A tryptophan on a loop of DNA recombination-mediator protein A from Burkholderiales is the landmark of the site studied here. Near it lie a helical patch of glycine, proline and methionine and several positively charged residues.

Target: MRKIYTGIGSRETPAEVLQLMEKLGVAFAKAGWMLRSGGADGADDAFEQGCLAVDGAMTIFLPWKGFNGRTSPHYGGDDSDAMHLASTVHPAWDTLGQGPKKMHSRNAYQVLGRGLDEPTELVICWTPDGCESRKTRNRGTGGTATAIVIASDRGIPVFNLRNDDSRHRLNAWLHSAGIDYQVPTEFKRPSPVQVGLF

Starting minibinder: MLTRQQRAEAAVDRYWEAFGGENQKAAIKAAVREVFGVDVTDDDASWYLYNSLEVRSLREADETFDRLLERVAAR

A model of the two together, with the target as the first chain:
Amino acid sequence: MRKIYTGIGSRETPAEVLQLMEKLGVAFAKAGWMLRSGGADGADDAFEQGCLAVDGAMTIFLPWKGFNGRTSPHYGGDDSDAMHLASTVHPAWDTLGQGPKKMHSRNAYQVLGRGLDEPTELVICWTPDGCESRKTRNRGTGGTATAIVIASDRGIPVFNLRNDDSRHRLNAWLHSAGIDYQVPTEFKRPSPVQVGLF
Amino acid sequence: MLTRQQRAEAAVDRYWEAFGGENQKAAIKAAVREVFGVDVTDDDASWYLYNSLEVRSLREADETFDRLLERVAAR
């Protein structure tokens, strides 16, 4: 198993979720996992900061030089294959300007690597709509949708922290992978006190 | 006939190319000023860029631009 994961999400990711993403970035890095992300504000930055805090390995894919003030060297080159792949995912590709097209093509590298031949082991994200697949995608997913759809179409696990069920699945995955962290869940069950027998 | 979003994106592409393919926010600001006479902030430009990524039709793309103008007007 390659130790590569993708940490991304909407710029609208709530502060409490950003804290979880930072802690996940620390936990994965301590376990020797490489982060892939996109250098955006919000979710991307939270994973990146967690990884940096413990000198973890990362690859930050930028859609162009200097994106969001980042200095990562992973930009440019021949994007034609990534552009093609993104065009098969986006429902209205021809409406996009060139910048948005490069942003979507960059999101393919987050999942598949620069050569589009090194798939990530999992995607952890947050989007307002809780998207985890092509069929759950809507306009609220944002640019993260390209990465989510590419991953899910290939059977790569997607854990959207918006969804409590996904948090449970992520925690089981983390335990099985030997990664020492658990995200909070909101699943509730009746307490024994409420039933009057304890 | 081009929609408002199509006119804006064509102008963005022109300015972005002139800026060396780097500063999308500056290109968006220049394009919106040229096409509609409106000054937007860096935050508005970022909002537009990110919200334009997931449009599903020309109609939705044009509606995203309407929302940009509403954001500017609300200040």
């Amino acid at each position: 198993m390659r130790k590569i994961y993708t940490g991304i999400g909407s710029r609208e990711t709530p502060a409490e979720v950003l804290q979880l993403m930072e802690k996940l970035g620390v936990a994965f890095a301590k376990a020797g996992w490489m982060l892939r992300s996109g250098g955006a504000d919000g979710a991307d930055d939270a994973f990146e900061q967690g990884c940096l805090a413990v000198d973890g390995a990362m690859t930050i894919f930028l859609p162009w030089k200097g994106f969001n003030g980042r200095t990562s060297p992973h930009y440019g080159g021949d994007d034609s294959d990534a552009m093609h792949l993104a065009s098969t995912v986006h429902p209205a590709w021809d409406t996009l300007g060139q910048g948005p097209k490069k942003m979507h093509s960059r999101n393919a590298y987050q999942v598949l690597g620069r050569g589009l031949d090194e798939p990530t082991e999992l995607v952890i994200c947050w989007t307002p709509d809780g998207c985890e697949s092509r069929k759950t995608r809507n306009r609220g997913t944002g640019g993260t949708a390209t990465a989510i759809v590419i991953a899910s179409d290939r059977g790569i696990p997607v854990f959207n922290l918006r969804n409590d069920d996904s948090r449970h699945r992520l925690n089981a995955w983390l335990h099985s992978a030997g990664i020492d962290y658990q995200v909070p869940t909101e699943f509730k069950r009746p307490s024994p006190v409420q039933v009057g027998l304890f | 006939m081009l929609t408002r979003q199509q006119r804006a994106e064509a102008a963005v592409d022109r300015y972005w190319e002139a800026f060396g393919g780097e500063n999308q926010k500056a290109a968006i600001k220049a394009a919106v000023r040229e096409v509609f006479g409106v000054d937007v902030t860096d935050d508005d430009a970022s909002w537009y860029l990110y919200n334009s990524l997931e449009v599903r039709s020309l109609r939705e793309a044009d509606e995203t631009f309407d929302r940009l103008l509403e954001r500017v007007a609300a200040r």

The tryptophan is target W64, and the patch comprises G99, P100 and M103. Every edit is made in the 75-residue binder, and each design is compared with the parent sequence, the best so far. All structures and outcomes are computed, with none confirmed by experiment.

## Design 1: positions 22 and 23

The loop edits are E to D at position 22, which rests against target K65, and N to D at position 23, which has no steady partner. Together they are predicted to diminish binding greatly. No reliable complex emerges, so contacts cannot explain why.

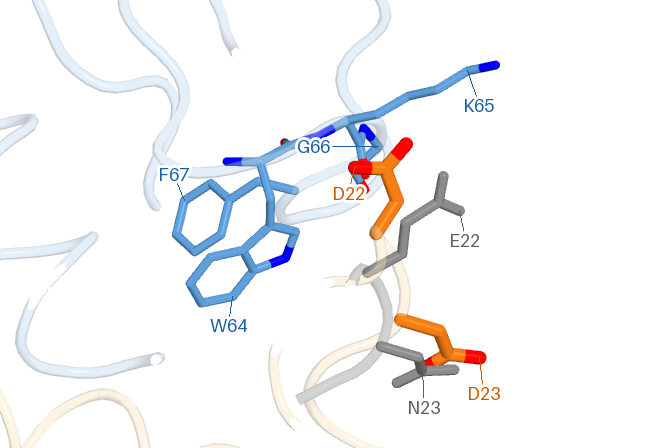
E to D at 22 and N to D at 23 are overlaid on the parent pose near target W64 and K65, with old side chains gray, new ones orange and target residues blue. The close-ups each come from a single predicted structure, whose polar contacts are dashed; only those that persist from model to model count as bonds in the text.

## Design 2: positions 16, 24 and 49

This design combines W to Y at position 16, Q to W at position 24 and L to V at position 49, in helices 1, 2 and 3 respectively. W16 touches target W64, Q98, G99 and K102, Q24 touches W64 and G99, and L49 touches P100 and M103.

The modelled interaction gets much weaker. Y16 hydrogen-bonds to target K102 and W24 reaches Q98, but Y16 leaves W64 and G99, and V49 leaves P100. Thinner packing may be responsible.

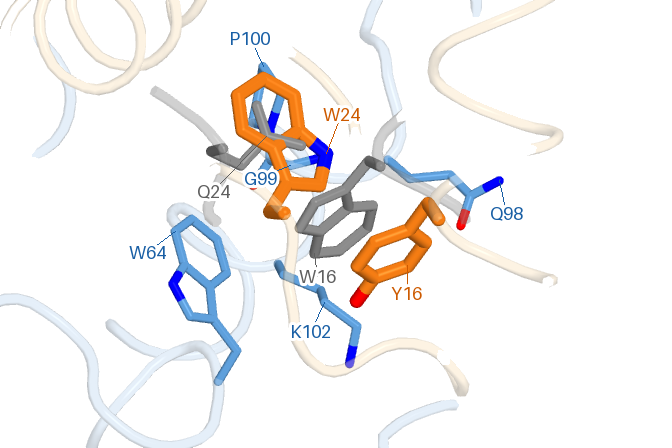
W to Y at 16 and Q to W at 24 appear with target W64, Q98 and K102.

## Design 3: positions 23, 24 and 25

Q to W at position 24 returns with N to D at position 23 and K to M at position 25. Of the old residues, only Q24 steadily touches the target, at W64 and G99.

The edits are predicted to improve binding, and this becomes the parent sequence. W24 keeps those partners, D23 grazes target W64, and M25 makes no steady contact. Binder L49 now reaches W64 too. The broad W24 ring may cover the patch better, though no edit is isolated.

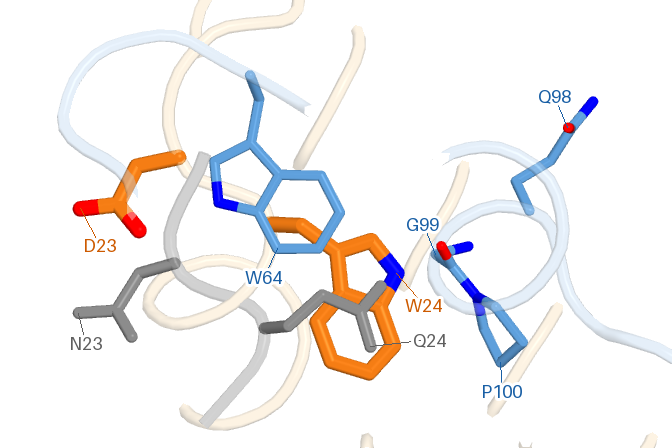
Q to W at 24 and N to D at 23 appear with target W64 and G99.

## Design 4: positions 23 and 53

D to E at position 23, which grazes target W64, accompanies L to K at position 53 in helix 3. L53 nestles against target P100, M103 and H104, with backbone hydrogen bonds to H90 and H104.

The pair is predicted to impair binding severely, and the binder's placement becomes uncertain. A plausible cause is the cost of burying lysine's charge among largely nonpolar neighbours.

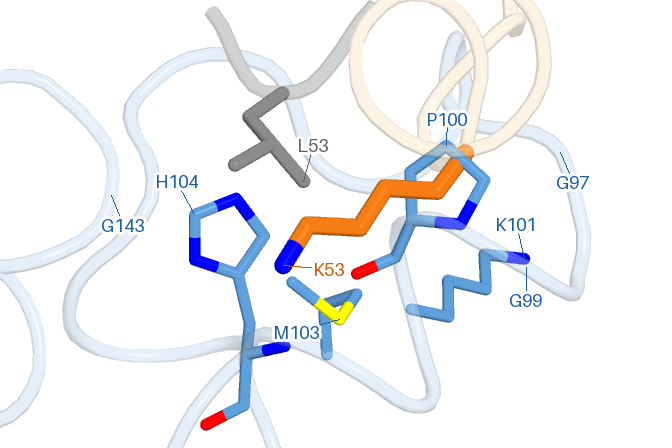
L to K at 53 is overlaid on the parent pose near target P100, M103 and H104.

## Design 5: positions 16, 24 and 25

The edits are W to Q at position 16, W to F at position 24 and M to F at position 25. Both tryptophans touch target W64 and G99, W16 also meets Q98 and K102, and M25 lacks a steady partner.

The modelled interaction gets far weaker. Both phenylalanines reach target W64, but Q16 only brushes Q98 and K102, suggesting that position 16 needs a ring's broad surface.

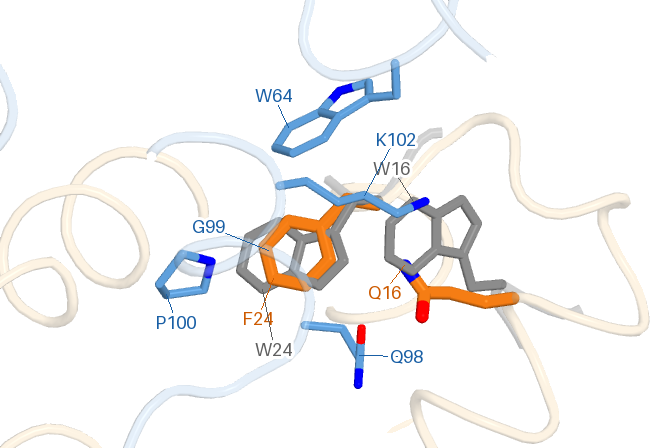
W to F at 24 and W to Q at 16 appear with target W64, Q98 and K102.

## Design 6: positions 16 and 49

W to Y at position 16 and L to V at position 49 recur. In the parent sequence, W16 contacts target W64, Q98, G99 and K102, while L49 contacts W64, G99, P100 and M103.

The pair is predicted to boost binding and is carried forward. Y16 hydrogen-bonds to target K102, V49 keeps the leucine's partners, and binder E9, V12 and D13 gain contacts with target Q98. Helix 1 may sit more snugly. Only D23 and M25 separate this sequence from design 2, so residues with little direct contact can change how other edits fare.

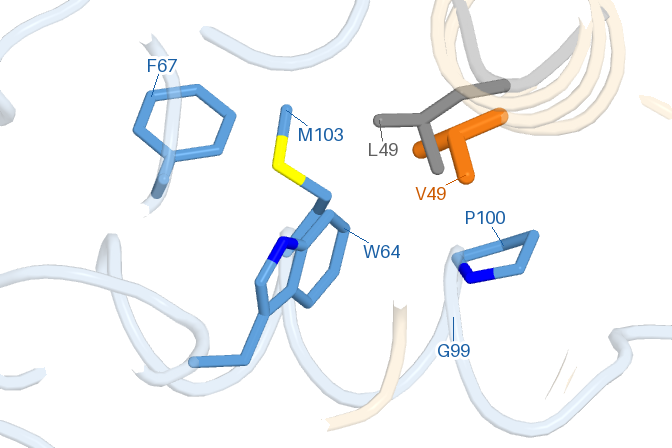
L to V at 49 appears with target W64, P100 and M103.

## Design 7: positions 9, 13 and 22

Here E to I at position 9 joins D to E at position 13 and E to A at position 22. E9 touches target G97 and hydrogen-bonds to the Q98 backbone, and D13 also bonds to Q98. E22 touches target Y75 and pairs backbone to backbone with K65.

The modelled interaction gets weaker. A22 preserves its contacts, but I9 disengages and E13 hardly reaches target Q98, pointing to the lost helix 1 hydrogen bonds.

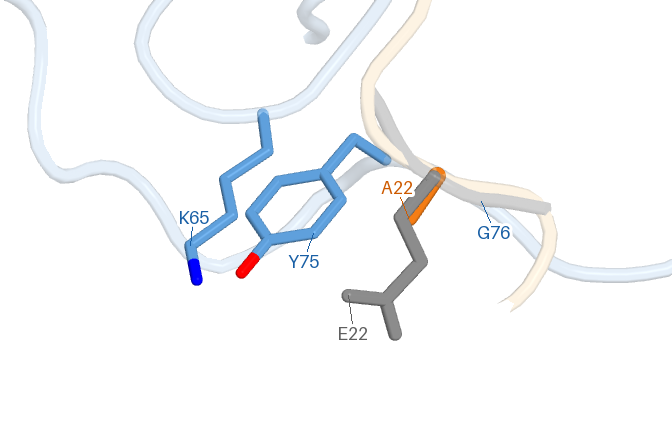
E to A at 22 appears with target K65 and Y75.

## Design 8: positions 9, 16 and 53

The edits are E to F at position 9, Y to F at position 16 and L to V at position 53. E9 and Y16 hydrogen-bond to target Q98 and K102 respectively, and L53 lies against P100, M103 and H104.

They are predicted to diminish binding sharply. V53 keeps its partners, but neither phenylalanine retains the hydrogen bond, and binder V12 and D13 release target Q98. A loosened helix 1 probably contributes.

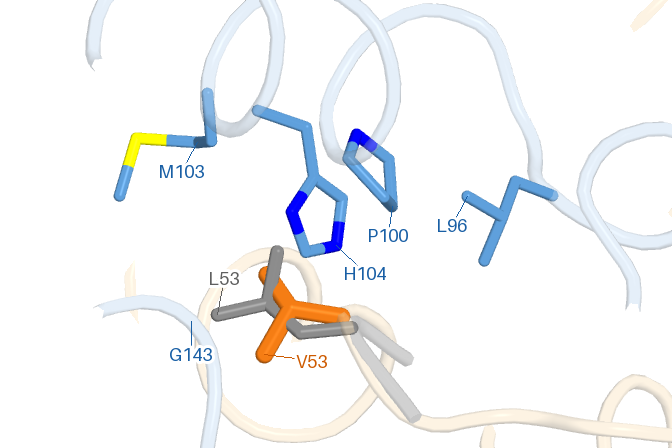
L to V at 53 appears with target P100, M103 and H104.

## Design 9: positions 13 and 60

D to S at position 13 comes with E to Q at position 60 in helix 4. D13 hydrogen-bonds to target Q98, and E60 forms a salt bridge with R139.

A much weaker modelled interaction follows. Both new residues merely skim their partners, probably because serine is too short and glutamine lacks the charge.

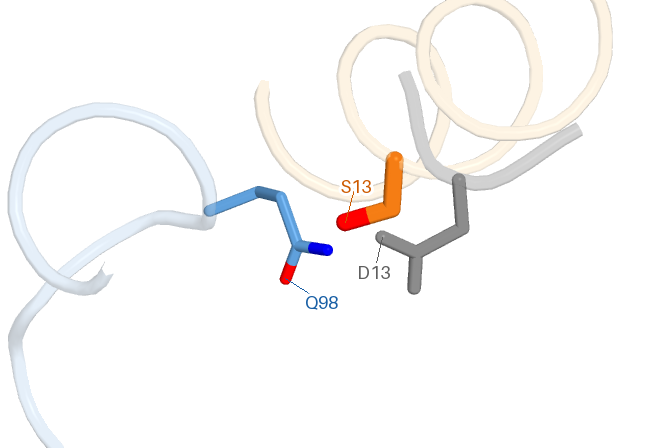
D to S at 13 appears with target Q98.

## Design 10: positions 16 and 50

Y to F at position 16 and Y to F at position 50 each remove a hydroxyl. Y16 touches target Q98 and bonds to K102, while Y50 touches R11 and M103.

Predicted binding is essentially unchanged, and the parent sequence stays. F16 keeps its packing without the hydrogen bond, and F50 adds target F67. The rings may matter more than the hydroxyls, or a gain may offset a loss.

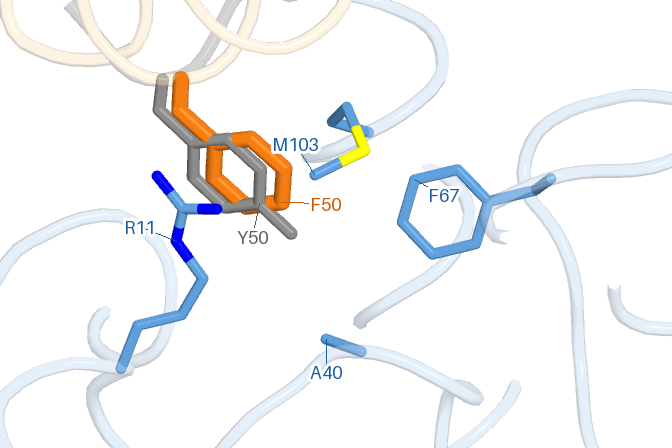
Y to F at 50 appears with target R11, F67 and M103.

## Design 11: positions 16 and 38

Y to F at position 16, beside target Q98 and K102, now accompanies V to A at position 38, a loop residue without steady target contact.

This combination is predicted to impair binding greatly. F16 again lacks the hydrogen bond, while binder V12 and E22 lose target Q98 and Y75 respectively. A38 stays off the interface, so contacts explain little. V38 may support the binder's own fold.

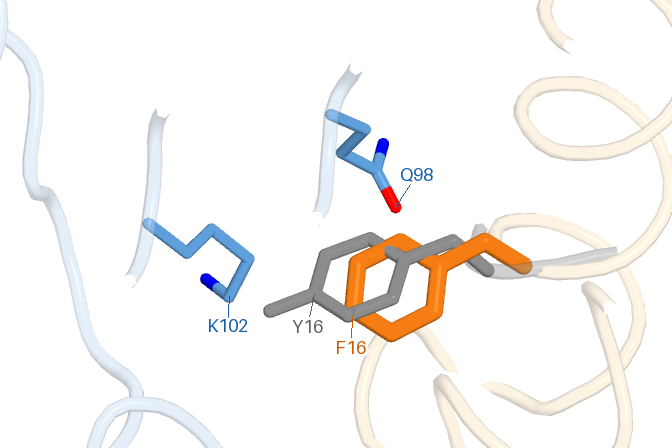
Y to F at 16 appears with target Q98 and K102.

## Design 12: positions 49, 50 and 53

Helix 3 receives V to F at position 49, Y to E at position 50 and L to Y at position 53. All the old residues contact target M103.

The modelled interaction gets far weaker, with no dependable arrangement of the chains. Larger rings may crowd the patch, and glutamate may suit its nonpolar surface poorly.

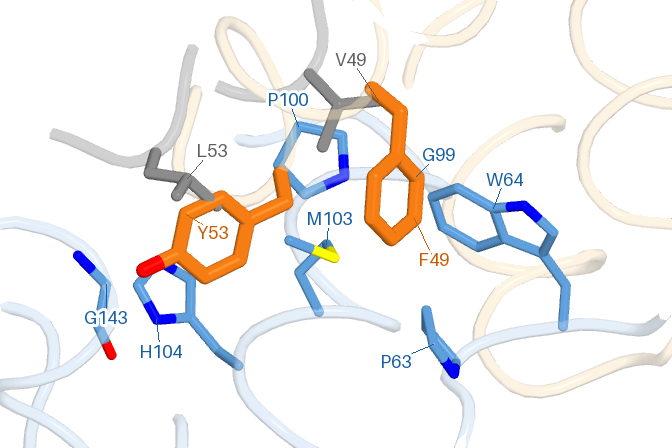
L to Y at 53 and V to F at 49 are overlaid on the parent pose near target W64, P100 and M103.

## Design 13: positions 21, 58 and 60

The edits are G to N at position 21, L to E at position 58 and E to Y at position 60. G21 brushes target G76, L58 rests on T95, and E60 pairs with R139.

They are predicted to diminish binding heavily. The geometry is uncertain, though losing both a nonpolar contact and a salt bridge could explain the drop.

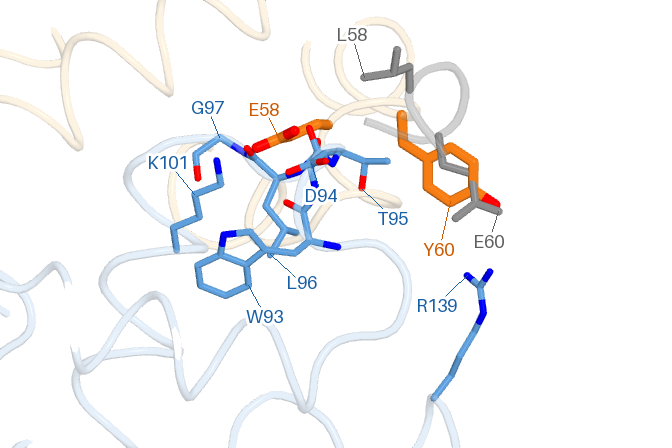
L to E at 58 and E to Y at 60 are overlaid on the parent pose near target T95 and R139.

## Design 14: positions 13 and 53

D to N at position 13 alters a partner of target Q98, and L to A at position 53 trims the side chain against P100, M103 and H104.

The modelled interaction gets much weaker, and the binder cannot be placed reliably. Alanine may leave a cavity, although the effect of N13 cannot be separated.

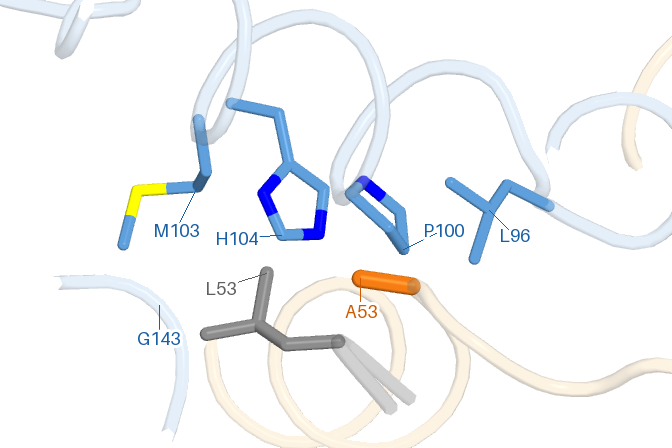
L to A at 53 is overlaid on the parent pose near target P100, M103 and H104.

## Design 15: positions 22, 54 and 55

The loop edits are E to K at position 22, E to W at position 54 and V to Q at position 55. E22 contacts target K65 and Y75, E54 touches G142 and forms a salt bridge with R137, and V55 grazes H90, A92, T95 and L96.

The set is predicted to impair binding severely and yields no trustworthy complex. Removing acids near the target's positive charges is a possible cause.

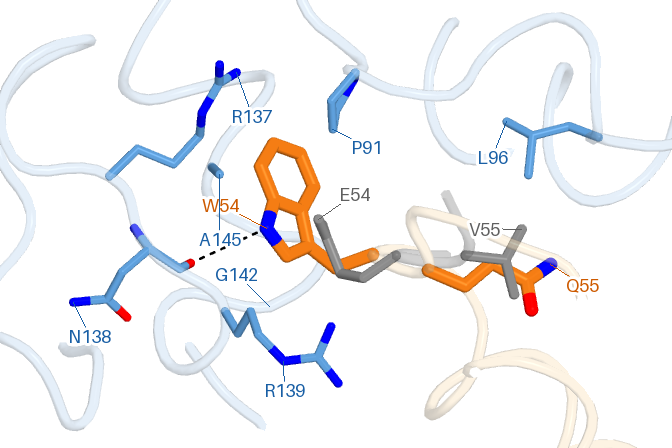
E to W at 54 and V to Q at 55 appear with target L96, R137 and G142.

## What the target wants

Design 6 is the best overall, with a modelled interaction far stronger than the start and a confidently predicted interface. Its new residues are Y16, D23, W24, M25 and V49.

Final sequence: MLTRQQRAEAAVDRYYEAFGGEDWMAAIKAAVREVFGVDVTDDDASWYVYNSLEVRSLREADETFDRLLERVAAR

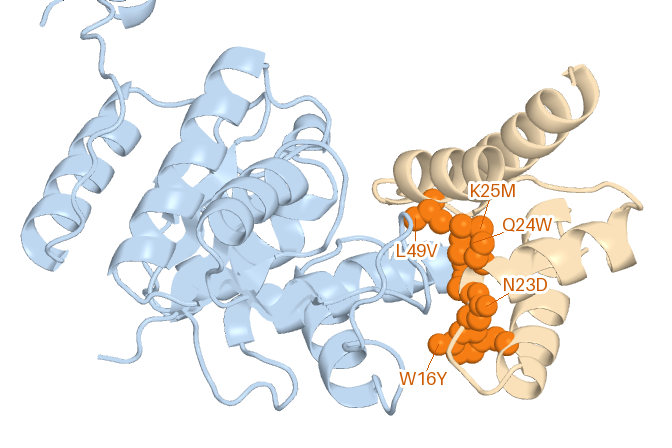
The final complex shows the target in pale blue and the binder in pale orange, with side chains that differ from the start as orange spheres.

The predictions favor a nonpolar centre, with binder W24 and a compact V49 against target W64 and G99, a ring at position 50 on M103, and L53 against P100, M103 and H104. On helix 1, they favor an aromatic residue at position 16 beside target K102, with E9 and D13 hydrogen-bonding to Q98. At the edge, they favor acids at positions 54 and 60 facing target R137 and R139.

The predicted losses argue against a charge or a large size change at position 53, crowding helix 3, and stripping away those polar contacts. Because the edits come in groups, each of these preferences is an inference that may depend on the surrounding sequence.